# Side-chain substitutions in a minibinder against a YhbY family protein

The target is a YhbY family RNA-binding protein from Lactobacillaceae. Its site spans helices and neighbouring loops, where acidic side chains surround a hydrophobic patch.

Target sequence: MNFKTKQRKFLMSKAQTMKPIMQIGKMGLTETALEQLVQLIDKRELIKISLLQNTEVTGDEITEILRDFDPAIKVVQVIGSKVILYKKAPKESNRKISVELDSLR

Starting design, a helical minibinder of 78 residues: EFAAFARADLTIEEALELLAEAARRSPILRQFRVFVMYMFGRFGEDPEEAERYLRERMRRMPPVYERIEARRAARRAQ

Folding the sequences together gives this model.
Amino acid sequence: MNFKTKQRKFLMSKAQTMKPIMQIGKMGLTETALEQLVQLIDKRELIKISLLQNTEVTGDEITEILRDFDPAIKVVQVIGSKVILYKKAPKESNRKISVELDSLR
Amino acid sequence: EFAAFARADLTIEEALELLAEAARRSPILRQFRVFVMYMFGRFGEDPEEAERYLRERMRRMPPVYERIEARRAARRAQ
Repeated sequence: MNFKTKQRKFLMSKAQTMKPIMQIGKMGLTETALEQLVQLIDKRELIKISLLQNTEVTGDEITEILRDFDPAIKVVQVIGSKVILYKKAPKESNRKISVELDSLR
Repeated sequence: EFAAFARADLTIEEALELLAEAARRSPILRQFRVFVMYMFGRFGEDPEEAERYLRERMRRMPPVYERIEARRAARRAQ
């Protein structure tokens, strides 16, 4: 399920000033980093991560694998060394960005 | 060989061992393995759910992996 133009623009605008929540090193996402990613995206709905220069996988590769394992995770943008991910929070009390996003049909 | 991973007659243990061995030679399969192992940790001691998950992964991973590796090979050839 892809974002509509207004929705994508809104998410990119929100993410533009965000600091990455984690950096992906040489080995890619570790189990520990993946656990942190899942916990943060489930609560914050929109996160930015960065890939260090020495990573053995690209942002496009990581995001393709992420989508395969959790289809609820959507890729907002992969640009340079940054990856911006969105997921509607499973817990209703954490749904803030998703509420506004869904109103933008 | 990753193609062996898709065989329907593998036990869960055999499939995980094949994935672990393949991950030693492929950064992409290493990344896939991290996700598989993470999900197995969430099933606890429910072997039926773990088997269903692994069977689905065995079916879905090979075409995704092949596509990614083809793009990687193309980048190296420049």

On the target, the patch includes Leu29, Leu34, Ile65 and Phe69, and the acids are Glu31, Glu35, Glu56, Asp60, Glu61, Glu64 and Asp68. The binder faces them with helices 3 and 4. All structures and outcomes here are computer predictions of binding, not measurements. Each step alters the best design so far and is compared with it. Residues belong to the binder unless marked as the target's.

Step 1. Histidine goes in place of both Ile28, which packs against target Glu61, and Arg71, which forms a salt bridge with target Glu64. The variant ranks far worse, and no reliable complex is predicted. Histidine is shorter than arginine and mostly neutral, so it is probably a poor partner for the acid.

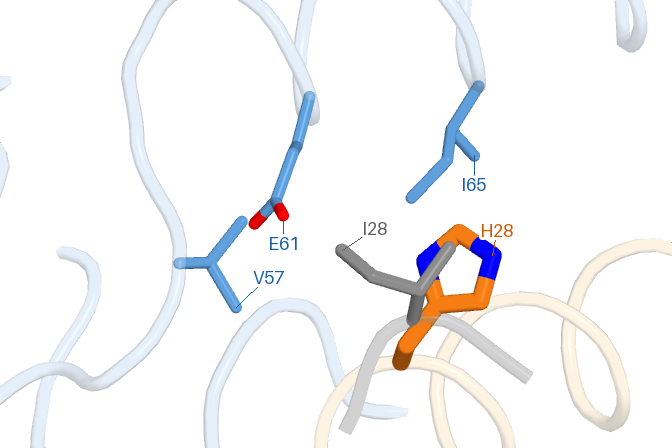
Histidine in place of Ile28 near target Val57, Glu61 and Ile65, with the old side chain gray, the new one orange and target residues blue. In every panel, a dashed line is a polar contact in that particular model; the discussion ignores those that don't recur across predictions.

Step 2. Leucine replaces Ile68, which rests on target Glu61, Glu64 and Ile65. Glutamate replaces Arg72, which pairs with target Glu61 and hydrogen-bonds to the backbone of target Glu56. The pair is expected to hurt greatly. Leu68 reaches only target Glu61, and Glu72 makes no stable contact, plausibly because the nearby acids repel it.

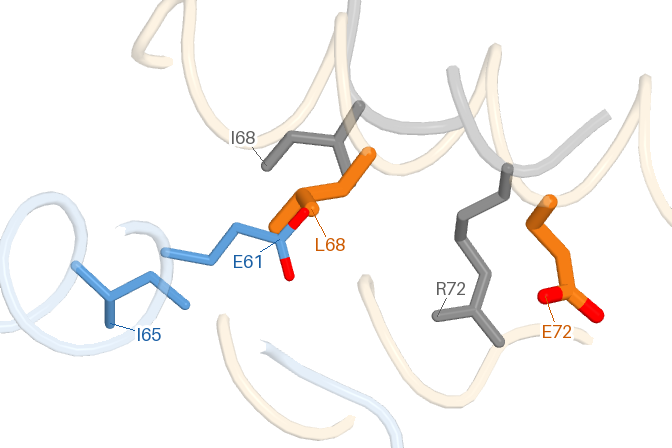
Leucine at 68 and glutamate at 72 near target Glu61 and Ile65, with the old binder laid onto the new pose.

Step 3. Leucine again replaces Ile68, now with alanine in place of Arg72, histidine in place of Arg60 (paired with target Asp68) and glutamine in place of the non-contacting Met61. This design ranks worse. Of the new residues only Leu68 makes steady contact, with target Ile65. Arg57 also loses its salt bridge to target Asp68, so weaker charge pairing is a likely cause.

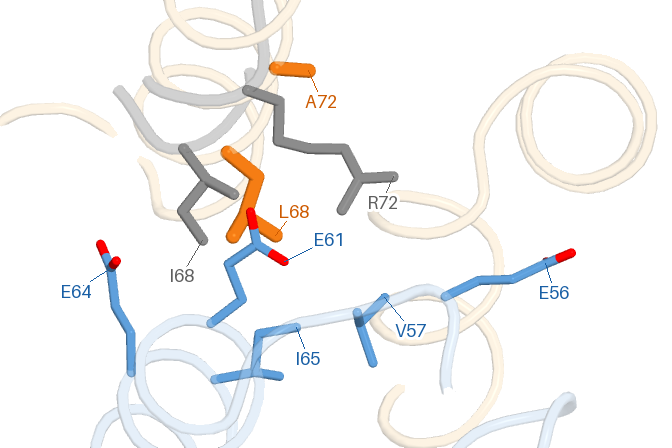
Leucine at 68 and alanine at 72 near target Glu56, Glu61, Glu64 and Ile65.

Step 4. Valine goes in place of Phe35, which lies against target Leu29, Leu34, Ile65, Leu66 and Phe69, and leucine in place of Ile68. The result ranks better and is carried forward. Val35 keeps target Leu34 and Phe69, while Leu68 packs on target Glu61 and Glu64. Gln31 gains a hydrogen bond to the backbone of target Met27 and packing on target Val57. The smaller valine may let helix 3 settle differently, though neither substitution is tested alone.

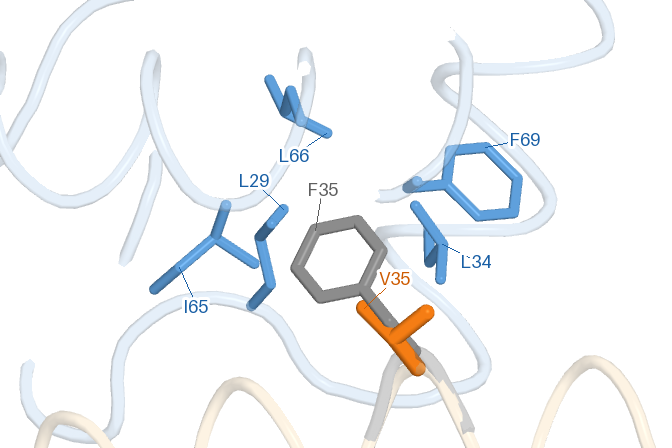
Valine in place of Phe35 among target Leu29, Leu34, Ile65, Leu66 and Phe69.

Step 5. Asparagine replaces Arg30, which lies on target Met27 and pairs with target Glu56, and threonine replaces Arg72, the partner of target Glu61. These are expected to hurt considerably. Asn30 only grazes target Met27, and Thr72 target Glu61. Both appear to lack the reach and charge this acidic edge calls for.

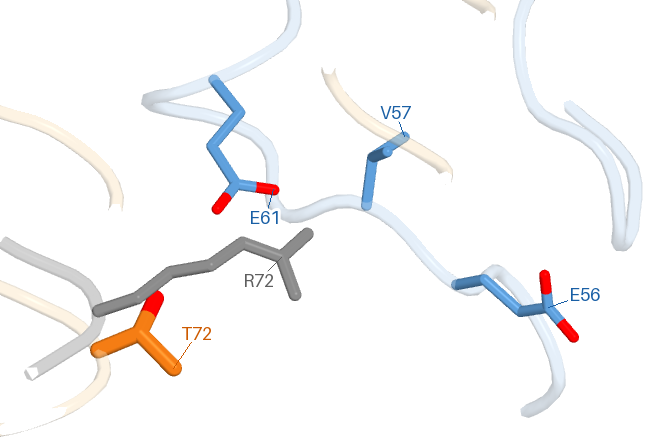
Threonine in place of Arg72 near target Glu56, Val57 and Glu61.

Step 6. Isoleucine goes in place of Arg60, paired with target Asp68, and methionine in place of Arg71, now paired with target Asp60 and Glu64. The design ranks worse. Ile60 brushes its acid and Met71 has no lasting contact, suggesting that hydrocarbon length cannot stand in for charge here.

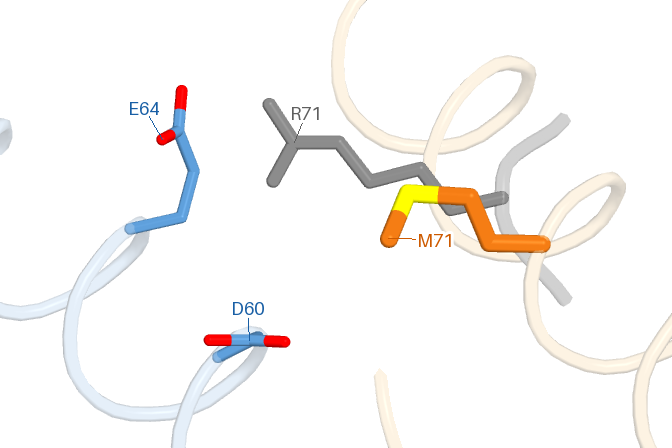
Methionine in place of Arg71 near target Asp60 and Glu64.

Step 7. Arginine replaces Val35, which sits on target Leu34 and Phe69, and histidine replaces the salt-bridging Arg71. The variant ranks much worse, without a dependable binding arrangement. It probably forces a charge into the hydrophobic patch while removing one from the acidic rim.

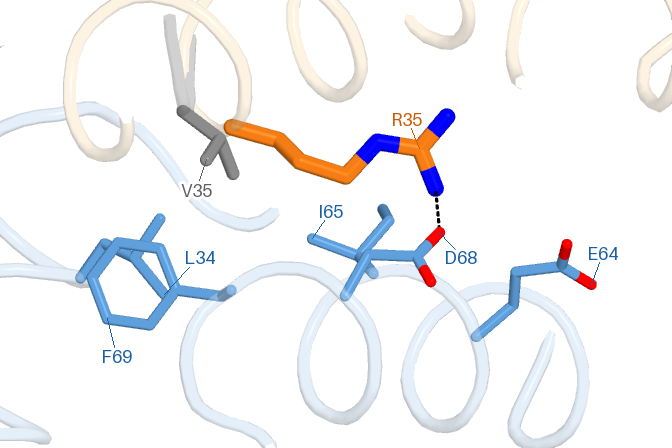
Arginine in place of Val35 near target Leu34, Ile65, Asp68 and Phe69.

Step 8. Tyrosine goes in place of Phe32, which packs on target Ile65 and Asp68. Glutamine replaces Arg30, threonine Arg67 and glycine Arg71, which respectively pair with target Glu56, skim target Glu64, and pair with target Asp60 and Glu64. Together they are expected to hurt badly. Tyr32 adds a hydrogen bond to target Asp68, but the other new residues lose contact. The missing charges likely outweigh that gain, and glycine may loosen the helix.

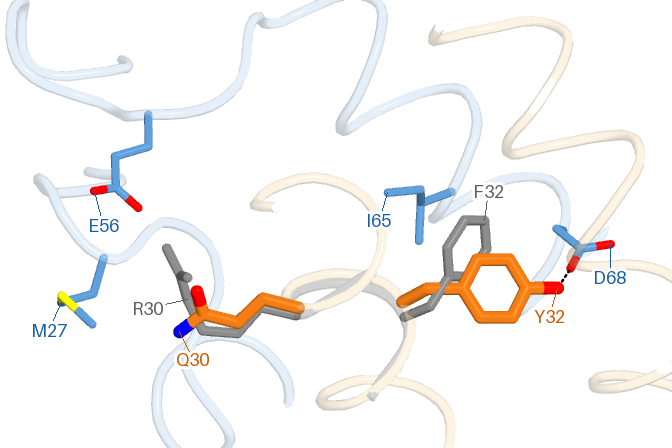
Tyrosine at 32 and glutamine at 30 near target Met27, Glu56, Ile65 and Asp68.

Step 9. Methionine replaces Tyr38, which covers target Leu34, Glu35 and Phe69. Tyrosine replaces Arg57 and leucine Arg60, both partners of target Asp68, and tyrosine replaces Arg72, the partner of target Glu61. This set ranks far worse. Met38 keeps the same neighbours, but Tyr57 makes only glancing contact and Leu60 and Tyr72 nothing steady, which points toward the lost salt bridges.

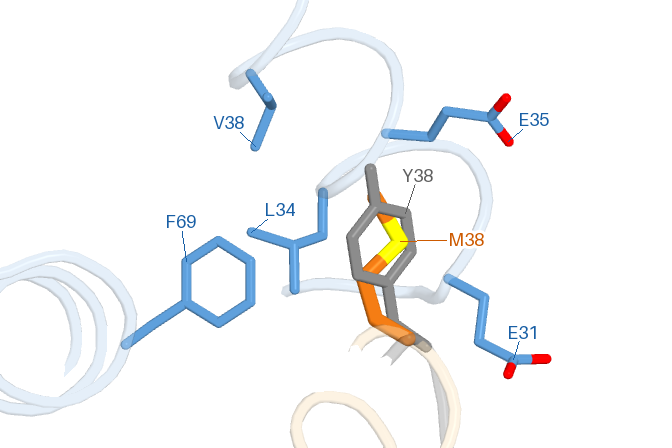
Methionine in place of Tyr38 near target Leu34, Glu35, Val38 and Phe69.

Step 10. Serine replaces both the non-contacting Glu1 and Met37, which grazes target Glu31. Lysine goes in place of Arg57, paired with target Asp68, and phenylalanine in place of Met61, which brushes the same acid. The combination is expected to help and becomes the best design so far. Ser37 hydrogen-bonds to target Glu31, and Phe61 packs on target Ile65 and Asp68. Lys57 keeps the salt bridge, adding packing and a backbone hydrogen bond to target Asp68. These gains may jointly offset the salt bridges lost from Arg60 to target Asp68 and from Arg71 to target Glu64.

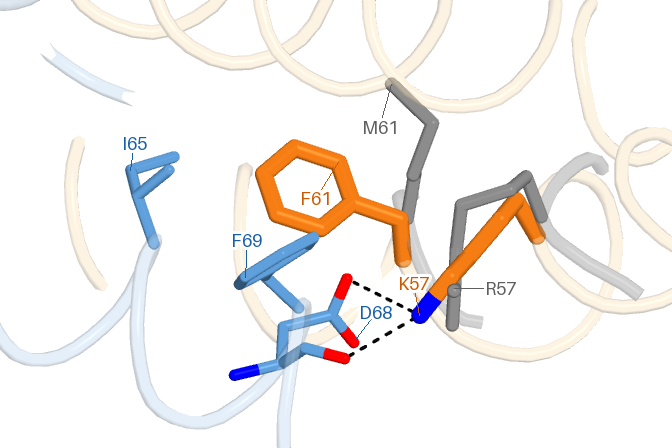
Lysine at 57 and phenylalanine at 61 near target Ile65, Asp68 and Phe69.

Step 11. Alanine replaces Tyr38, which now also hydrogen-bonds to target Glu35. Tyrosine replaces Arg30, leucine Arg71 and proline Arg75, the respective partners of target Glu56, Asp60 and Glu61. The variant ranks far worse and yields no credible complex. Lost ring packing, lost charge and a helix-breaking proline could all contribute.

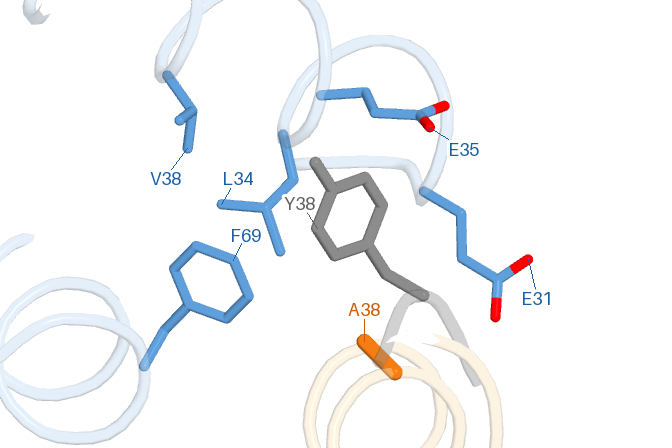
Alanine in place of Tyr38 near target Leu34, Glu35, Val38 and Phe69.

Step 12. Away from the interface, glutamate replaces Ala3 and valine Ala4. Leucine replaces Met39, which touches target Phe69, and isoleucine replaces Leu68, which rests on target Glu61 and Glu64. These are expected to hurt substantially. Leu39 and Ile68 keep those contacts, and Ile68 adds target Ile65. Phe61 slips off target Asp68 and Arg71 off target Asp60, but the contacts do not readily explain so large a drop.

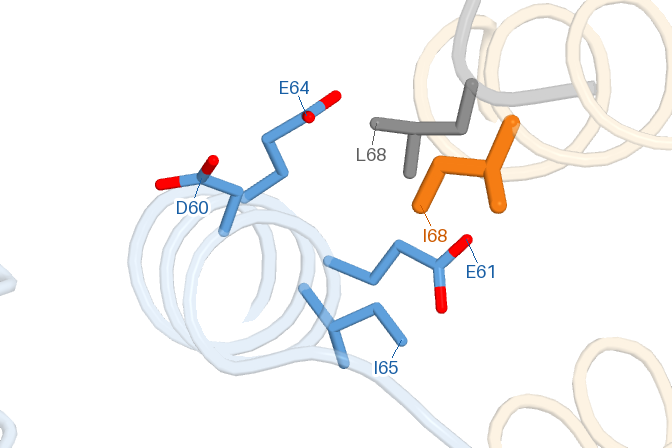
Isoleucine in place of Leu68 near target Asp60, Glu61, Glu64 and Ile65.

Step 13. Isoleucine goes in place of Val34, which lies on target Thr30 and Glu31, and histidine in place of Tyr38. Arginine replaces Lys57 and threonine Phe61, both packed against target Asp68. The design ranks much worse. Ile34 keeps its contacts, and His38 keeps its packing without the hydrogen bond to target Glu35. Arg57 and Thr61 bond to target Asp68 but do not pack on it, so the looser fit may be responsible.

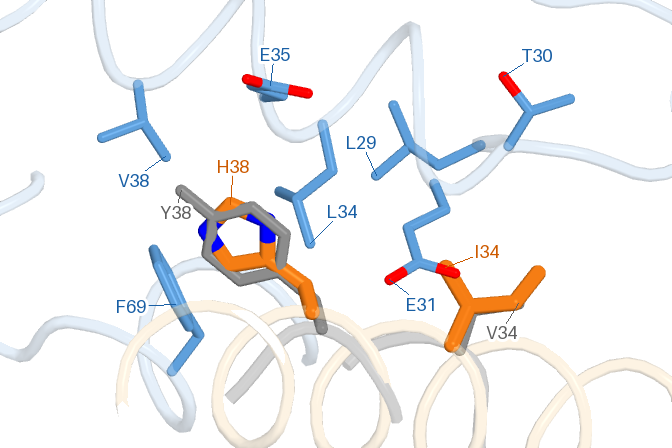
Histidine at 38 and isoleucine at 34 near target Thr30, Glu31, Leu34, Glu35 and Phe69.

Step 14. Lysine replaces Gln31, which hydrogen-bonds to the backbone of target Met27 and Leu29, and arginine replaces Val35 on the hydrophobic patch. Methionine replaces Phe32, which skims target Ile65 and Asp68, and serine the now unengaged Arg60. The variant ranks far worse, with no trustworthy placement. Positive charge probably does not suit these enclosed positions, however acidic their surroundings.

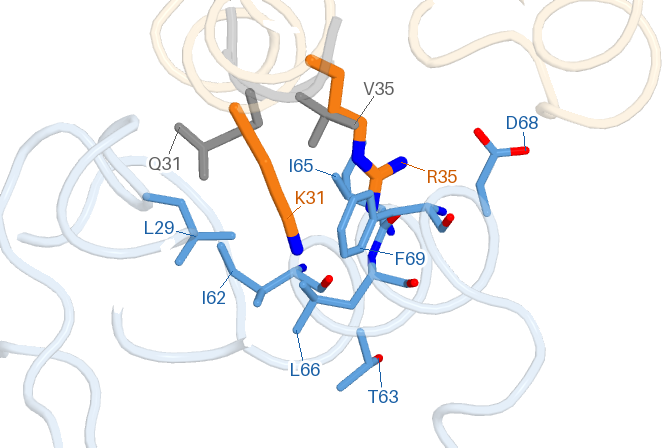
Lysine at 31 and arginine at 35, laid onto the earlier design's pose, near target Leu29, Ile62, Ile65 and Phe69.

Step 15. Tryptophan goes in place of Pro27, which rests on target Glu56, and methionine in place of Lys57, the partner of target Asp68. Valine replaces both Tyr38 and Phe61, the rings on target Phe69 and Ile65 respectively. The set is expected to hurt severely. Trp27 gains packing and a hydrogen bond to the backbone of target Lys26. However, Val38 misses target Phe69, Met57 disengages, Val61 makes only slight contact and Arg30 loses its salt bridge, losses that likely dominate.

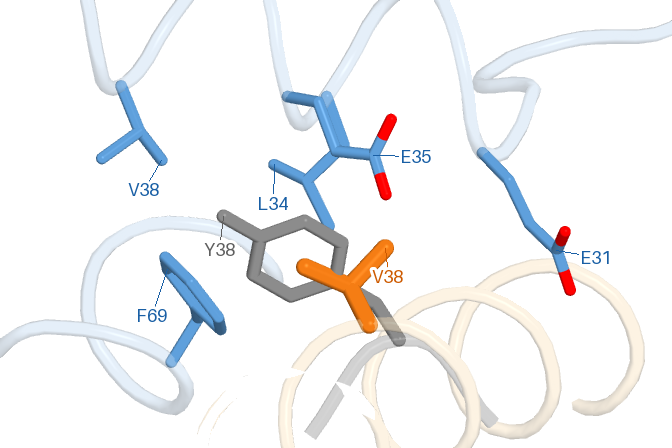
Valine in place of Tyr38 near target Glu31, Leu34, Glu35 and Phe69.

Step 16. Leucine replaces the lightly engaged Phe32, and methionine replaces Ser37, which bonds to target Glu31. Arginine replaces both Lys57, on target Asp68, and the non-contacting Pro63. This ranks far worse. Leu32 packs on target Ile65, Met37 trades the hydrogen bond for packing, and Arg57 keeps the salt bridge. Reduced packing on target Asp68 and the loss of Arg71's pairing with target Asp60 may matter, but the contacts offer only a partial explanation.

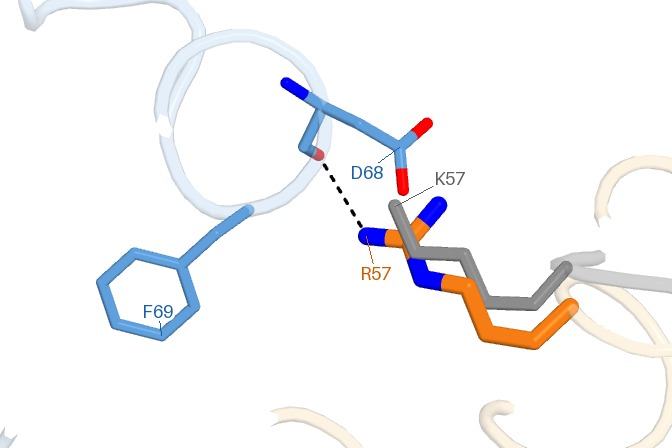
Arginine in place of Lys57 near target Asp68 and Phe69.

Step 17. Threonine goes in place of Val35 and glutamine in place of Tyr38, both of which pack on target Leu34 and Phe69. The pair is expected to hurt greatly, and no convincing complex emerges. Threonine resembles valine in shape, so the added polarity and the missing ring are the likelier causes.

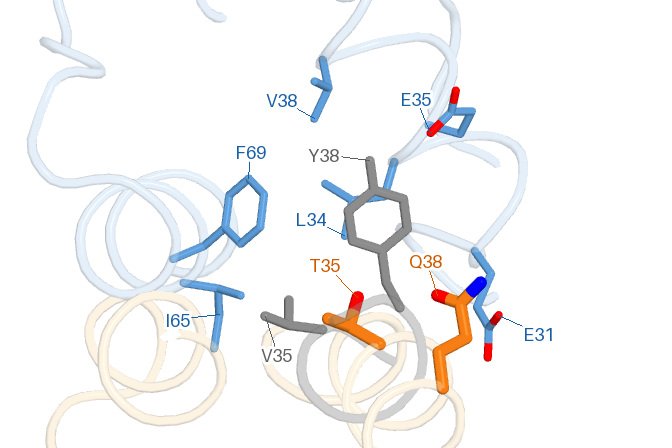
Glutamine at 38 and threonine at 35, laid onto the earlier design's pose, near target Leu34, Glu35 and Phe69.

Step 18. Methionine replaces Val36, which has no lasting target contact, and threonine replaces Arg42, which pairs with target Glu35. The design ranks much worse, and its position on the target is uncertain. Threonine cannot supply that salt bridge, although methionine might also disturb the binder's own packing.

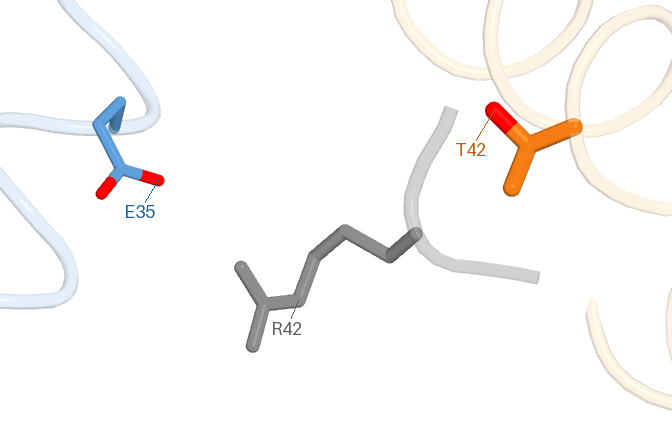
Threonine in place of Arg42, laid onto the earlier design's pose, near target Glu35.

Step 19. Glutamate replaces Gln31, which bonds to the target's loop backbone, and asparagine replaces Arg72, the partner of target Glu61. Isoleucine replaces Tyr38 and lysine Phe61, both on the hydrophobic patch. The variant ranks far worse, with no reliable complex. Glutamate lacks glutamine's hydrogen-bond donor and adds negative charge beside an acidic surface, one of several plausible causes.

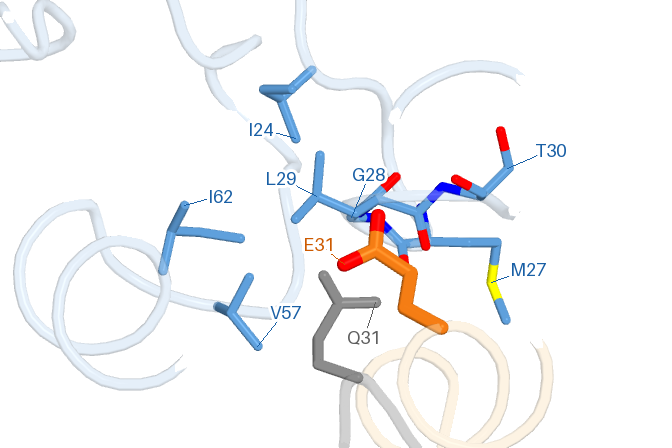
Glutamate in place of Gln31, laid onto the earlier design's pose, near target Met27, Gly28, Leu29 and Val57.

The overall best design comes from step 10 and carries Ser1, Val35, Ser37, Lys57, Phe61 and Leu68. It ranks far better than the start, and its interface is predicted with confidence.

Final design: SFAAFARADLTIEEALELLAEAARRSPILRQFRVVVSYMFGRFGEDPEEAERYLREKMRRFPPVYERLEARRAARRAQ

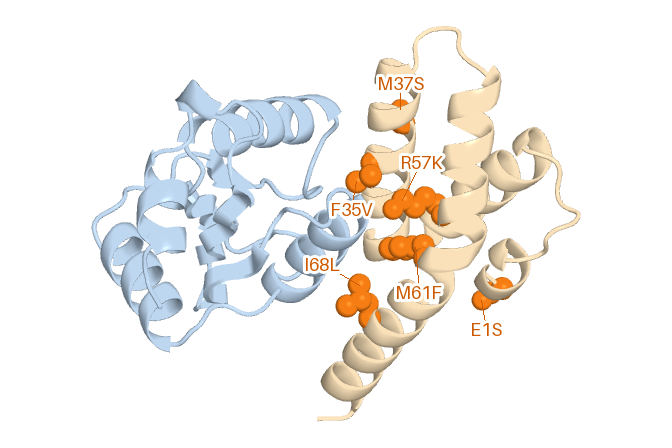
The whole final complex, with the target pale blue, the binder pale orange and side chains that differ from the start as orange spheres.

Because substitutions always come in groups, the preferences at single positions are inferences. At the centre, the predictions favor a compact nonpolar Val35 on target Leu34 and Phe69, an aromatic Tyr38 that also bonds to target Glu35, and Phe61 on target Ile65 and Asp68. Leu68 packs alongside, Gln31 supplies a neutral amide for the target's loop backbone, and Ser37 a small hydroxyl for target Glu31.

Around the rim, they favor long, positive side chains: Arg30 for target Glu56, Arg42 for target Glu35, Lys57 for target Asp68, Arg71 for target Asp60, and Arg72 and Arg75 for target Glu61. The salt bridge from Arg60 appears dispensable. The predictions disfavor charge at binder position 31, charge or polarity at 35, smaller side chains at 38, and neutral or acidic replacements for the arginines that pair with the rim.